# Designing a minibinder for a ChsH2 zinc ribbon protein

The target is a ChsH2 rubredoxin-like zinc ribbon domain-containing protein from Flavonifractor.

Target sequence: MRKMESIVKRFYDELEAGRIMGRKCPKCGSVEFPPRIACTACGHFEMEWIEMSGRGQVTSFIEPSGMTGAQNEVFKPYVMGNVTTEEGAELCAIVRGITPEMADEARKSLPLPVQASIFPRDGFKIVVYDLVKE

Starting binder: GLSLMERLDRALEVILKVADLPPERVRVDFVEVFPGYSDDRGDYAQFYFEADGNYYFAEADLDNPDPPFIERRPRRR

The predicted pose of the binder on its target:
């Protein structure tokens, strides 16, 4: 019912429409992704919606362990990574495309480019990241 | 089936009932939804909220939110 409920609804509604949205502080320029009510850098409350480019870098990761079942299989091969978006937001996310065989070499090459993808779940969508292979 | 927002509303309602917090005194900072990562854990949501000068983290399964995990935290992002 609060302003935050409408922010959460818009974020996920926009994902259904194929858009990845964040919020930018008009006072200091800091970007919040996932979106928040207020700027965590300076406390300004009147955040502006922006569309995220989807480009970013994975800066560190851990290989999943103890993760099992059909839900885990749909993301493989993946790691849990810290991602810095092109806009400067930081988040923890699923990063697909890093295999166990390449993990040690990938760590030596960090940061690595990633691109956001919208991934369907039961009745909603989420953002995951894919390793950019070029 | 229930929409994501209806599922989140149900989960938050369970969280606030367990925490004995009236909804009108709660200000949600943000909510994030995650895929389940095992056969016995469905998709779940994390809630960050403020109530009565305290900051909270809570986590609950979207479709089976009782019992939730609820923890008081310093407000750090």
């Amino acid at each position: 019912m609060r302003k935050m409920e409408s922010i959460v609804k818009r974020f996920y509604d926009e994902l259904e429409a194929g858009r990845i949205m964040g919020r930018k502080c008009p006072k200091c320029g800091s970007v919040e992704f996932p979106p928040r009510i207020a700027c965590t850098a300076c406390g300004h409350f009147e955040m502006e919606w922006i569309e995220m480019s989807g480009r970013g870098q994975v800066t560190s990761f851990i290989e999943p362990s103890g993760m099992t079942g059909a839900q885990n299989e749909v993301f493989k091969p993946y790691v849990m990574g810290n991602v810095t978006t092109e806009e400067g937001a930081e988040l923890c996310a699923i990063v697909r495309g890093i295999t166990p065989e390449m993990a040690d070499e990938a760590r030596k090459s960090l940061p690595l480019p990633v691109q956001a993808s919208i991934f369907p779940r039961d009745g909603f969508k989420i953002v995951v990241y894919d390793l950019v292979k070029e | 089936g229930l929409s994501l927002m209806e599922r989140l509303d149900r989960a938050l309602e369970v969280i606030l009932k367990v925490a004995d917090l009236p909804p009108e005194r709660v200000r949600v900072d943000f909510v994030e939804v995650f895929p389940g990562y095992s056969d016995d854990r469905g998709d779940y949501a994390q809630f960050y909220f403020e109530a009565d000068g305290n900051y909270y983290f809570a986590e609950a399964d979207l479709d089976n939110p009782d019992p939730p995990f609820i923890e008081r935290r310093p407000r750090r992002r």

Every structure and outcome here is a computed prediction, and none comes from a measurement.

## Helix 1, strand 1 and nearby loops

Problem: The binder's L4 packs against target Y12 and F124, while its R77 has no lasting contact. Would L4F with R77K disrupt binding?

Solution: No, predicted binding looks undisturbed, and the starting binder remains the working design. F4 meets the same aromatic pair, and K77 only grazes target R36 and T40. The binder's V33 loses a backbone hydrogen bond to target Y12, while its R76 gains one to target R36. The larger hydrophobic side chain seems to fit without adding anything.

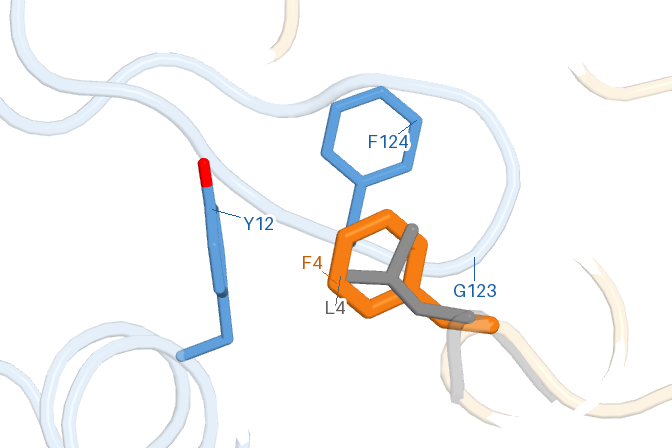
L4F beside target Y12, G123 and F124, with the old side chain gray, the new one orange and the target's residues blue. Only one of the repeated predictions is pictured each time, with dashes for its possible hydrogen bonds; a bond that most other predictions lack is treated as absent in the text.

Problem: Binder D9 lies near the like-charged target E5. Binder D43, in a loop, forms a salt bridge with target R121 and rests on F124. Which binds more strongly, the D9E/D43Q mutant or the working design?

Solution: The working design is predicted to bind more strongly. E9 packs against target M1 and K3. Q43 keeps F124 and hydrogen-bonds to the target's D122 backbone, but the salt bridge disappears, as does binder R7's bond to D122. Replacing the short, charged D43 may be the cost, though the swaps are not separated.

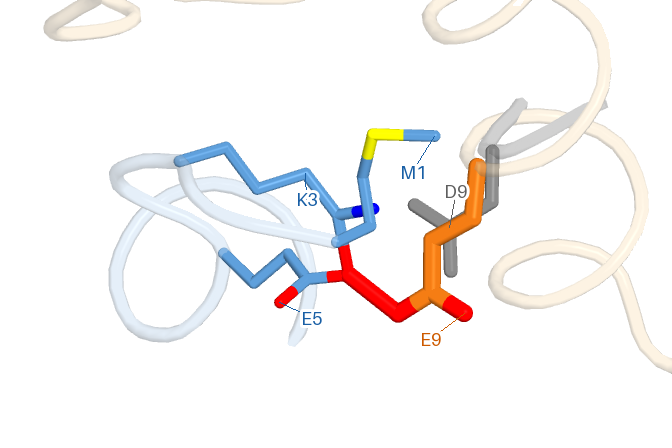
D9E with target M1, K3 and E5.

Problem: Binder E24 makes no stable contact, and F30, on strand 1, lies against target R36. After E24D and F30H, how well does this binder bind?

Solution: Probably about as well as before, so neither swap is kept. D24 stays out of contact, and H30 still packs against R36. One flat ring apparently stands in for another.

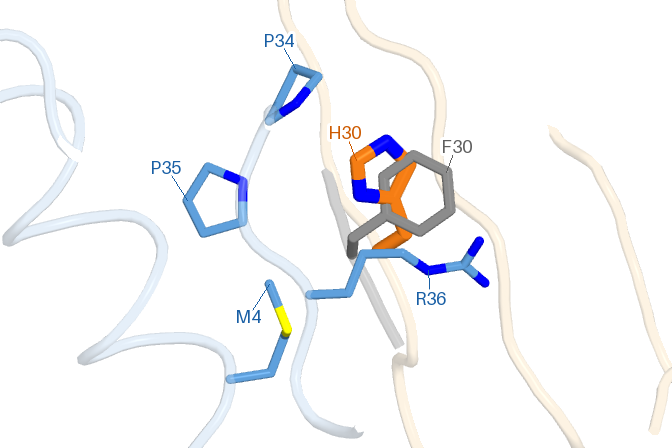
F30H with target M4, P34, P35 and R36.

Problem: Binder V33 packs against target Y12 and F124, and its backbone hydrogen-bonds to Y12. Binder P35 sits against target F75, R121 and I126. Briefly: V33S plus P35I, and binding?

Solution: No predicted effect, and the working design stands. S33 keeps the old contacts and adds a hydrogen bond to Y12. I35 keeps proline's partners and also reaches target A70, Q71 and F119. However, binder Y37 and D39 lose hydrogen bonds to the backbone of target T68 and A70, so gains and losses may cancel.

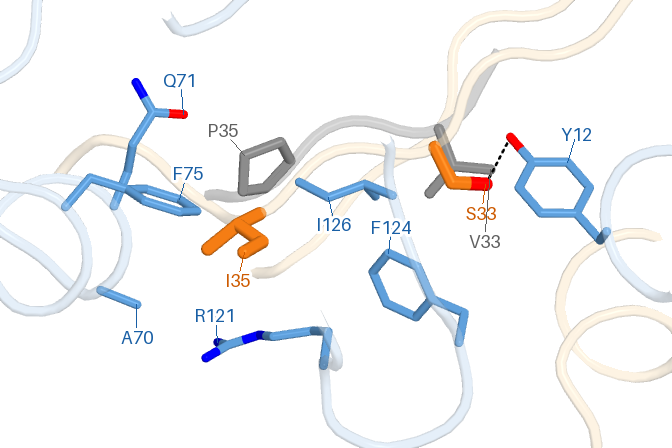
V33S and P35I among target Y12, Q71, F75, R121, F124 and I126.

## Around the target's V8 helix

Problem: Binder M5, on helix 1, packs against target V8 and K9, and binder V31 also meets V8. How would you describe the impact of M5Y with V31D on binding?

Solution: Strongly negative, most likely, and the mutant is discarded. Y5 gives up methionine's packing and only brushes target E5, while D31 puts a charge against the hydrophobic V8. Either change could spoil this nonpolar patch.

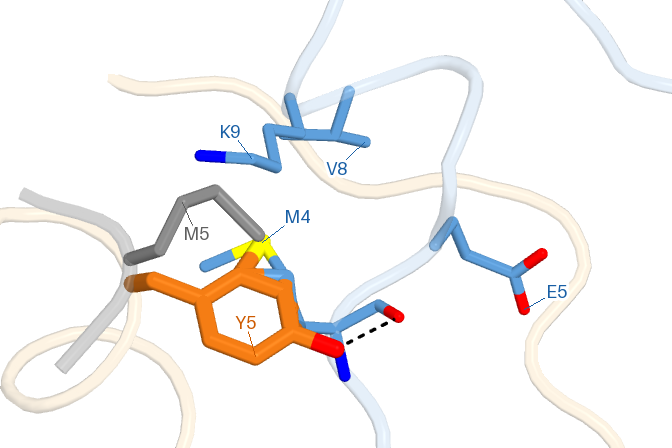
M5Y with target M4, E5, V8 and K9.

Problem: Binder M5 rests on target V8 and K9, and the backbone of binder P23 hydrogen-bonds to target R2. Would M5G with P23K disrupt binding?

Solution: Yes, predicted binding is severely disrupted, and both swaps are dropped. Neither new residue holds a contact. Glycine has no side chain to cover V8 and tends to destabilize helices, while lysine may be unwelcome near the positive R2. Both mutants lacking M5 fare badly, which suggests it matters, but each carries a second swap.

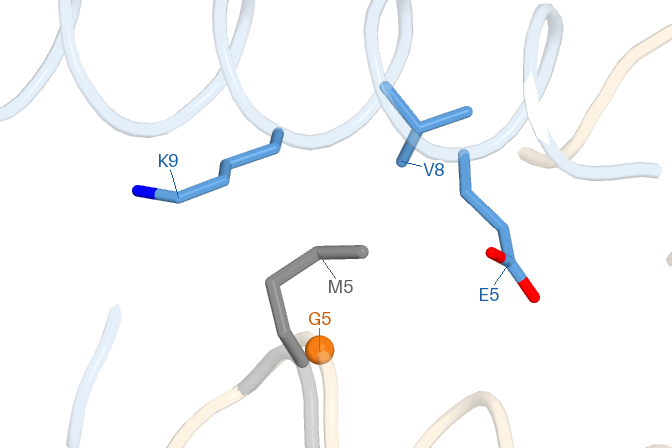
M5G with target E5, V8 and K9.

Problem: Binder L8, on helix 1, only grazes target V8, and binder E24 has no regular partner. Rank L8R/E24R against the working design: which binds more strongly?

Solution: The working design, by a wide predicted margin. The mutant cannot be placed reliably on the target, so its contacts offer no explanation. A long, charged arginine at position 8 might disturb the nonpolar patch or the binder's own fold, but the charge reversal at 24 could also contribute.

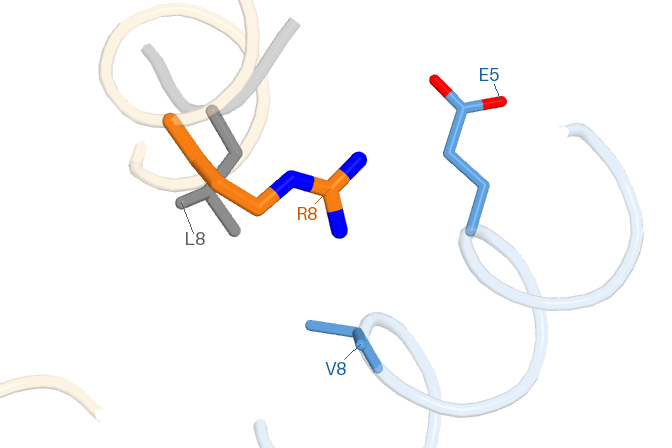
L8R with target E5 and V8.

## The loops and the rim of the interface

Problem: Binder D43 pairs with target R121 and packs against F124. After D43L alone, how well does this binder bind?

Solution: Probably less well than before, so D43 stays. Leucine retains F124 but cannot form the salt bridge. Binder V33, P35 and Y37 also lose their packing with target Y12, I126 and M67, respectively. Aspartate may help position this whole stretch of the binder.

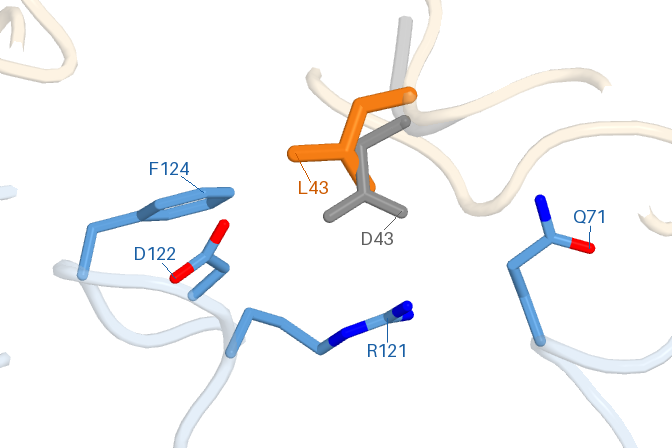
D43L with target Q71, R121, D122 and F124.

Problem: Binder L8 makes only glancing contact with target V8, and binder F30 leans on target R36. Briefly: L8A plus F30L, and binding?

Solution: No effect is predicted, and neither swap is adopted. A8 has no persistent contact, and L30 still packs against R36. Position 8 apparently tolerates a small nonpolar residue, and position 30 does not seem to need a ring.

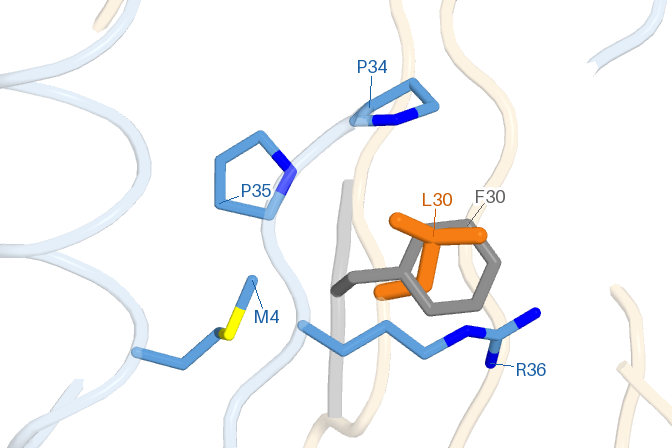
F30L with target M4, P34, P35 and R36.

Problem: Binder S38 lightly touches target T68 and Q71, while binder R77 has no settled contact. How would you describe the impact of S38H with R77Q on binding?

Solution: Negligible, most likely, leaving the working design unchanged. H38 skims the target loop from G66 to G69, and Q77 finds no partner. Such light contacts probably contribute little.

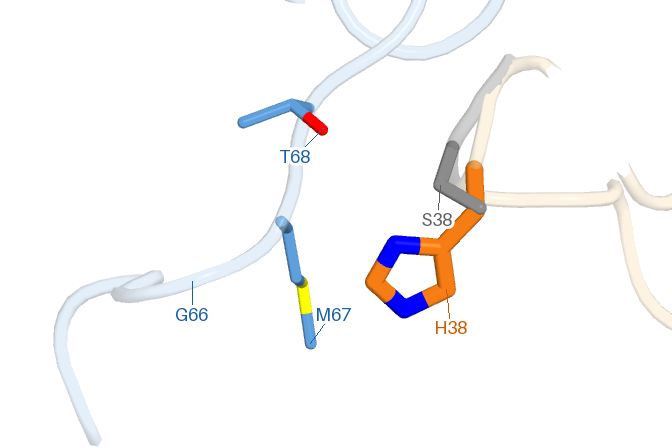
S38H with target G66, M67 and T68.

Problem: Binder P23 makes a backbone hydrogen bond to target R2, and binder A51, on strand 2, has no regular contact with the target. Would P23S with A51S disrupt binding?

Solution: No, it is predicted to enhance binding, and this mutant becomes the working design. S23 keeps the hydrogen bond and now also packs against R2, while S51 remains out of contact. A small, more flexible residue may let the loop settle against R2, although an indirect effect of A51S cannot be excluded.

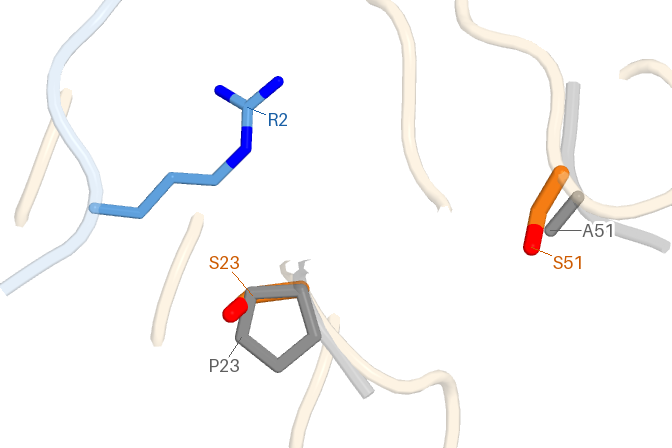
P23S and A51S, with target R2.

## Strand 1 and the loop that follows

Problem: Binder E32 just brushes target Y12 and P34. Rank E32L against the working design: which binds more strongly?

Solution: Neither; they look equivalent in the prediction, so E32 stays. L32 packs against P34, and binder V31 gains a backbone hydrogen bond to Y12. Extra nonpolar contact at this position seems to bring little.

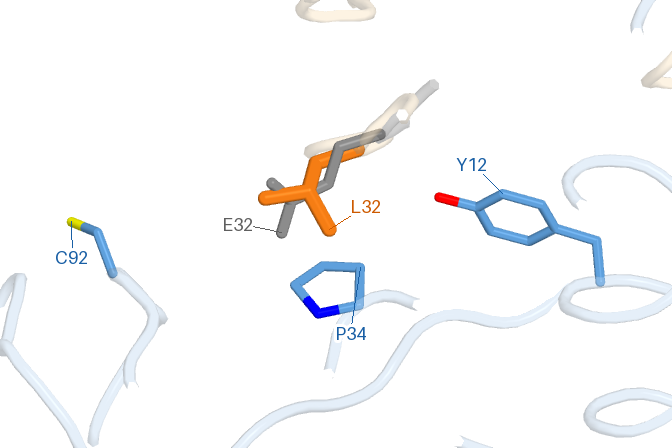
E32L with target Y12, P34 and C92.

Problem: Binder D43 makes its salt bridge to target R121 beside F124. After D43E, how well does this binder bind?

Solution: Probably less well than before, and the swap is rejected. E43 keeps both contacts, but binder R7 loses its hydrogen bond to the target's D122 backbone, and binder L62 leaves F124. Charge alone is therefore not enough. With glutamine, leucine and glutamate all appearing in poorer mutants, the site seems to need aspartate's short reach too.

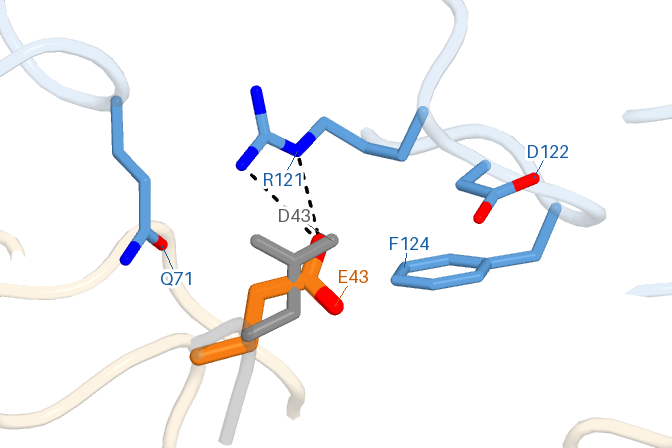
D43E with target Q71, R121, D122 and F124.

Problem: Binder P35 nestles against target F75, I94, R121 and I126, and binder G36 grazes target Q71 and R121. Briefly: P35T plus G36Y, and binding?

Solution: The pair is predicted to impair it greatly and is not kept. T35 hydrogen-bonds to R121 and packs against Q71 and F75, but loses I94 and I126. Y36 hardly reaches Q71. Farther away, binder L12, S23 and V26 lose their contacts with target R2. Since isoleucine is tolerated at 35 in an earlier mutant, proline itself seems dispensable. Threonine's polarity or the loss of glycine's flexibility may be responsible.

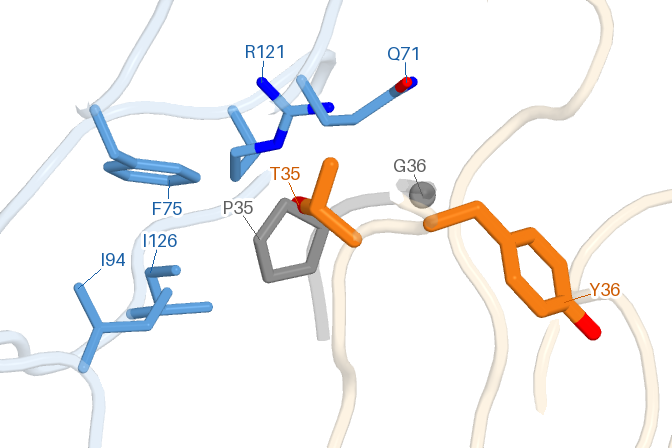
P35T and G36Y with target Q71, F75, I94, R121 and I126.

Problem: Binder E32 sits in faint contact with target Y12 and P34. How would you describe the impact of E32R on binding?

Solution: Negligible, most likely, and the working design holds. R32 packs against P34 and hydrogen-bonds to the backbone of target C92, while binder D39 loses contact with target G69. Acidic, nonpolar and basic residues perform alike at 32, suggesting a permissive position.

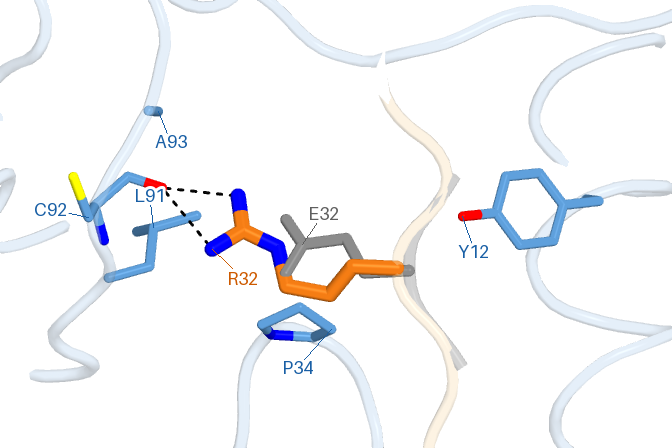
E32R with target Y12, P34, L91, C92 and A93.

Problem: Binder V33 lies against target Y12 and F124, with a backbone hydrogen bond to Y12. Would V33L disrupt binding?

Solution: No, it enhances predicted binding, and L33 joins the working design. Leucine keeps valine's contacts. Nearby, binder F30 gains packing with target V8 and binder V31 gains a backbone hydrogen bond to Y12, although S23 loses its bond to target R2. The longer nonpolar side chain probably fits the aromatic pair more snugly.

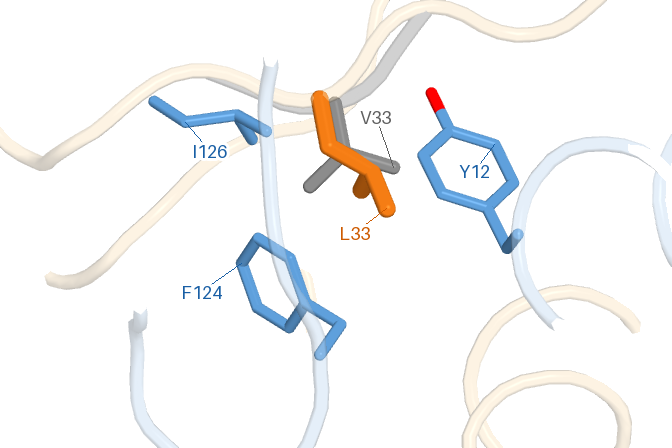
V33L with target Y12, F124 and I126.

Problem: Binder F30 now packs against target V8, F11, Y12, P34 and P35, and binder E32 against target P34. Rank F30S/E32Q against the working design: which binds more strongly?

Solution: The mutant appears stronger in the prediction and becomes the working design. S30 only skims target P35 and R36, while Q32 keeps P34 and hydrogen-bonds to the target's C92 backbone. Binder D29 gains a backbone-to-backbone hydrogen bond with target I37, and binder F34 packs against target M80. Removing the ring may let strand 1 lie closer. R32 reaches C92 without benefit, so that bond alone is an unlikely explanation, and neither swap can be credited separately.

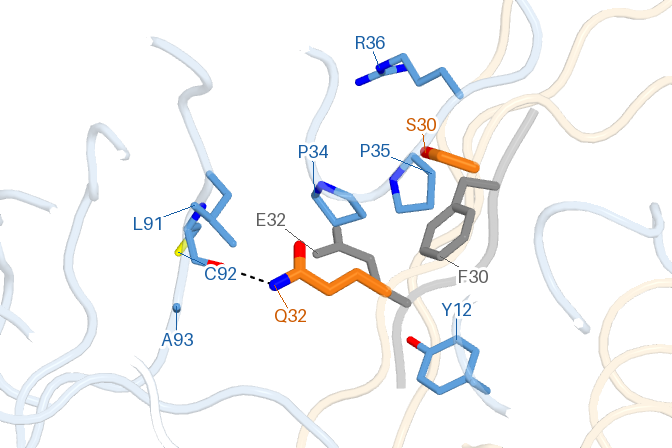
F30S and E32Q with target Y12, P34, P35, R36 and C92.

## The whole interface

The best design carries P23S, F30S, E32Q, V33L and A51S. It is predicted to bind far better than the starting binder, with a confidently modelled interface.

Final binder: GLSLMERLDRALEVILKVADLPSERVRVDSVQLFPGYSDDRGDYAQFYFESDGNYYFAEADLDNPDPPFIERRPRRR

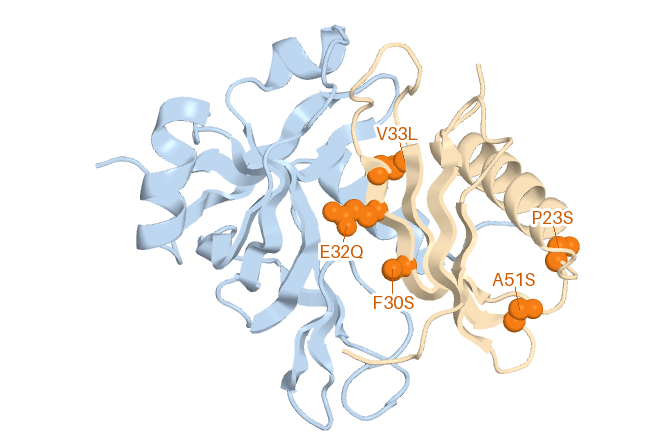
The final complex, with the target pale blue, the binder pale orange and the side chains that differ from the start as orange spheres.

The predictions favor nonpolar cover for the target's Y12 and F124, supplied by binder L4, L33 and L62, with leucine preferred to valine at 33. They also favor keeping binder M5 and V31 against target V8, and a nonpolar residue at 35 against target F75 and I126. At 43 they favor aspartate, paired with target R121, with binder R7 bonding to the neighboring D122 backbone.

Along strand 1, the favored arrangement has binder D29 engaging target R36 and I37, and the backbones of binder V31 and L33 bonding to target Y12. Serine at 30 with glutamine at 32 suits this strand, and serines at 23 and 51 help as a pair. Substitutions at 4, 38 and 77 show little predicted effect.

The predictions argue against replacing D43, even with glutamate. They also warn against tyrosine or glycine at 5, a charge at 8 or 31, and a polar 35 beside a bulky 36, although these warnings all come from paired swaps.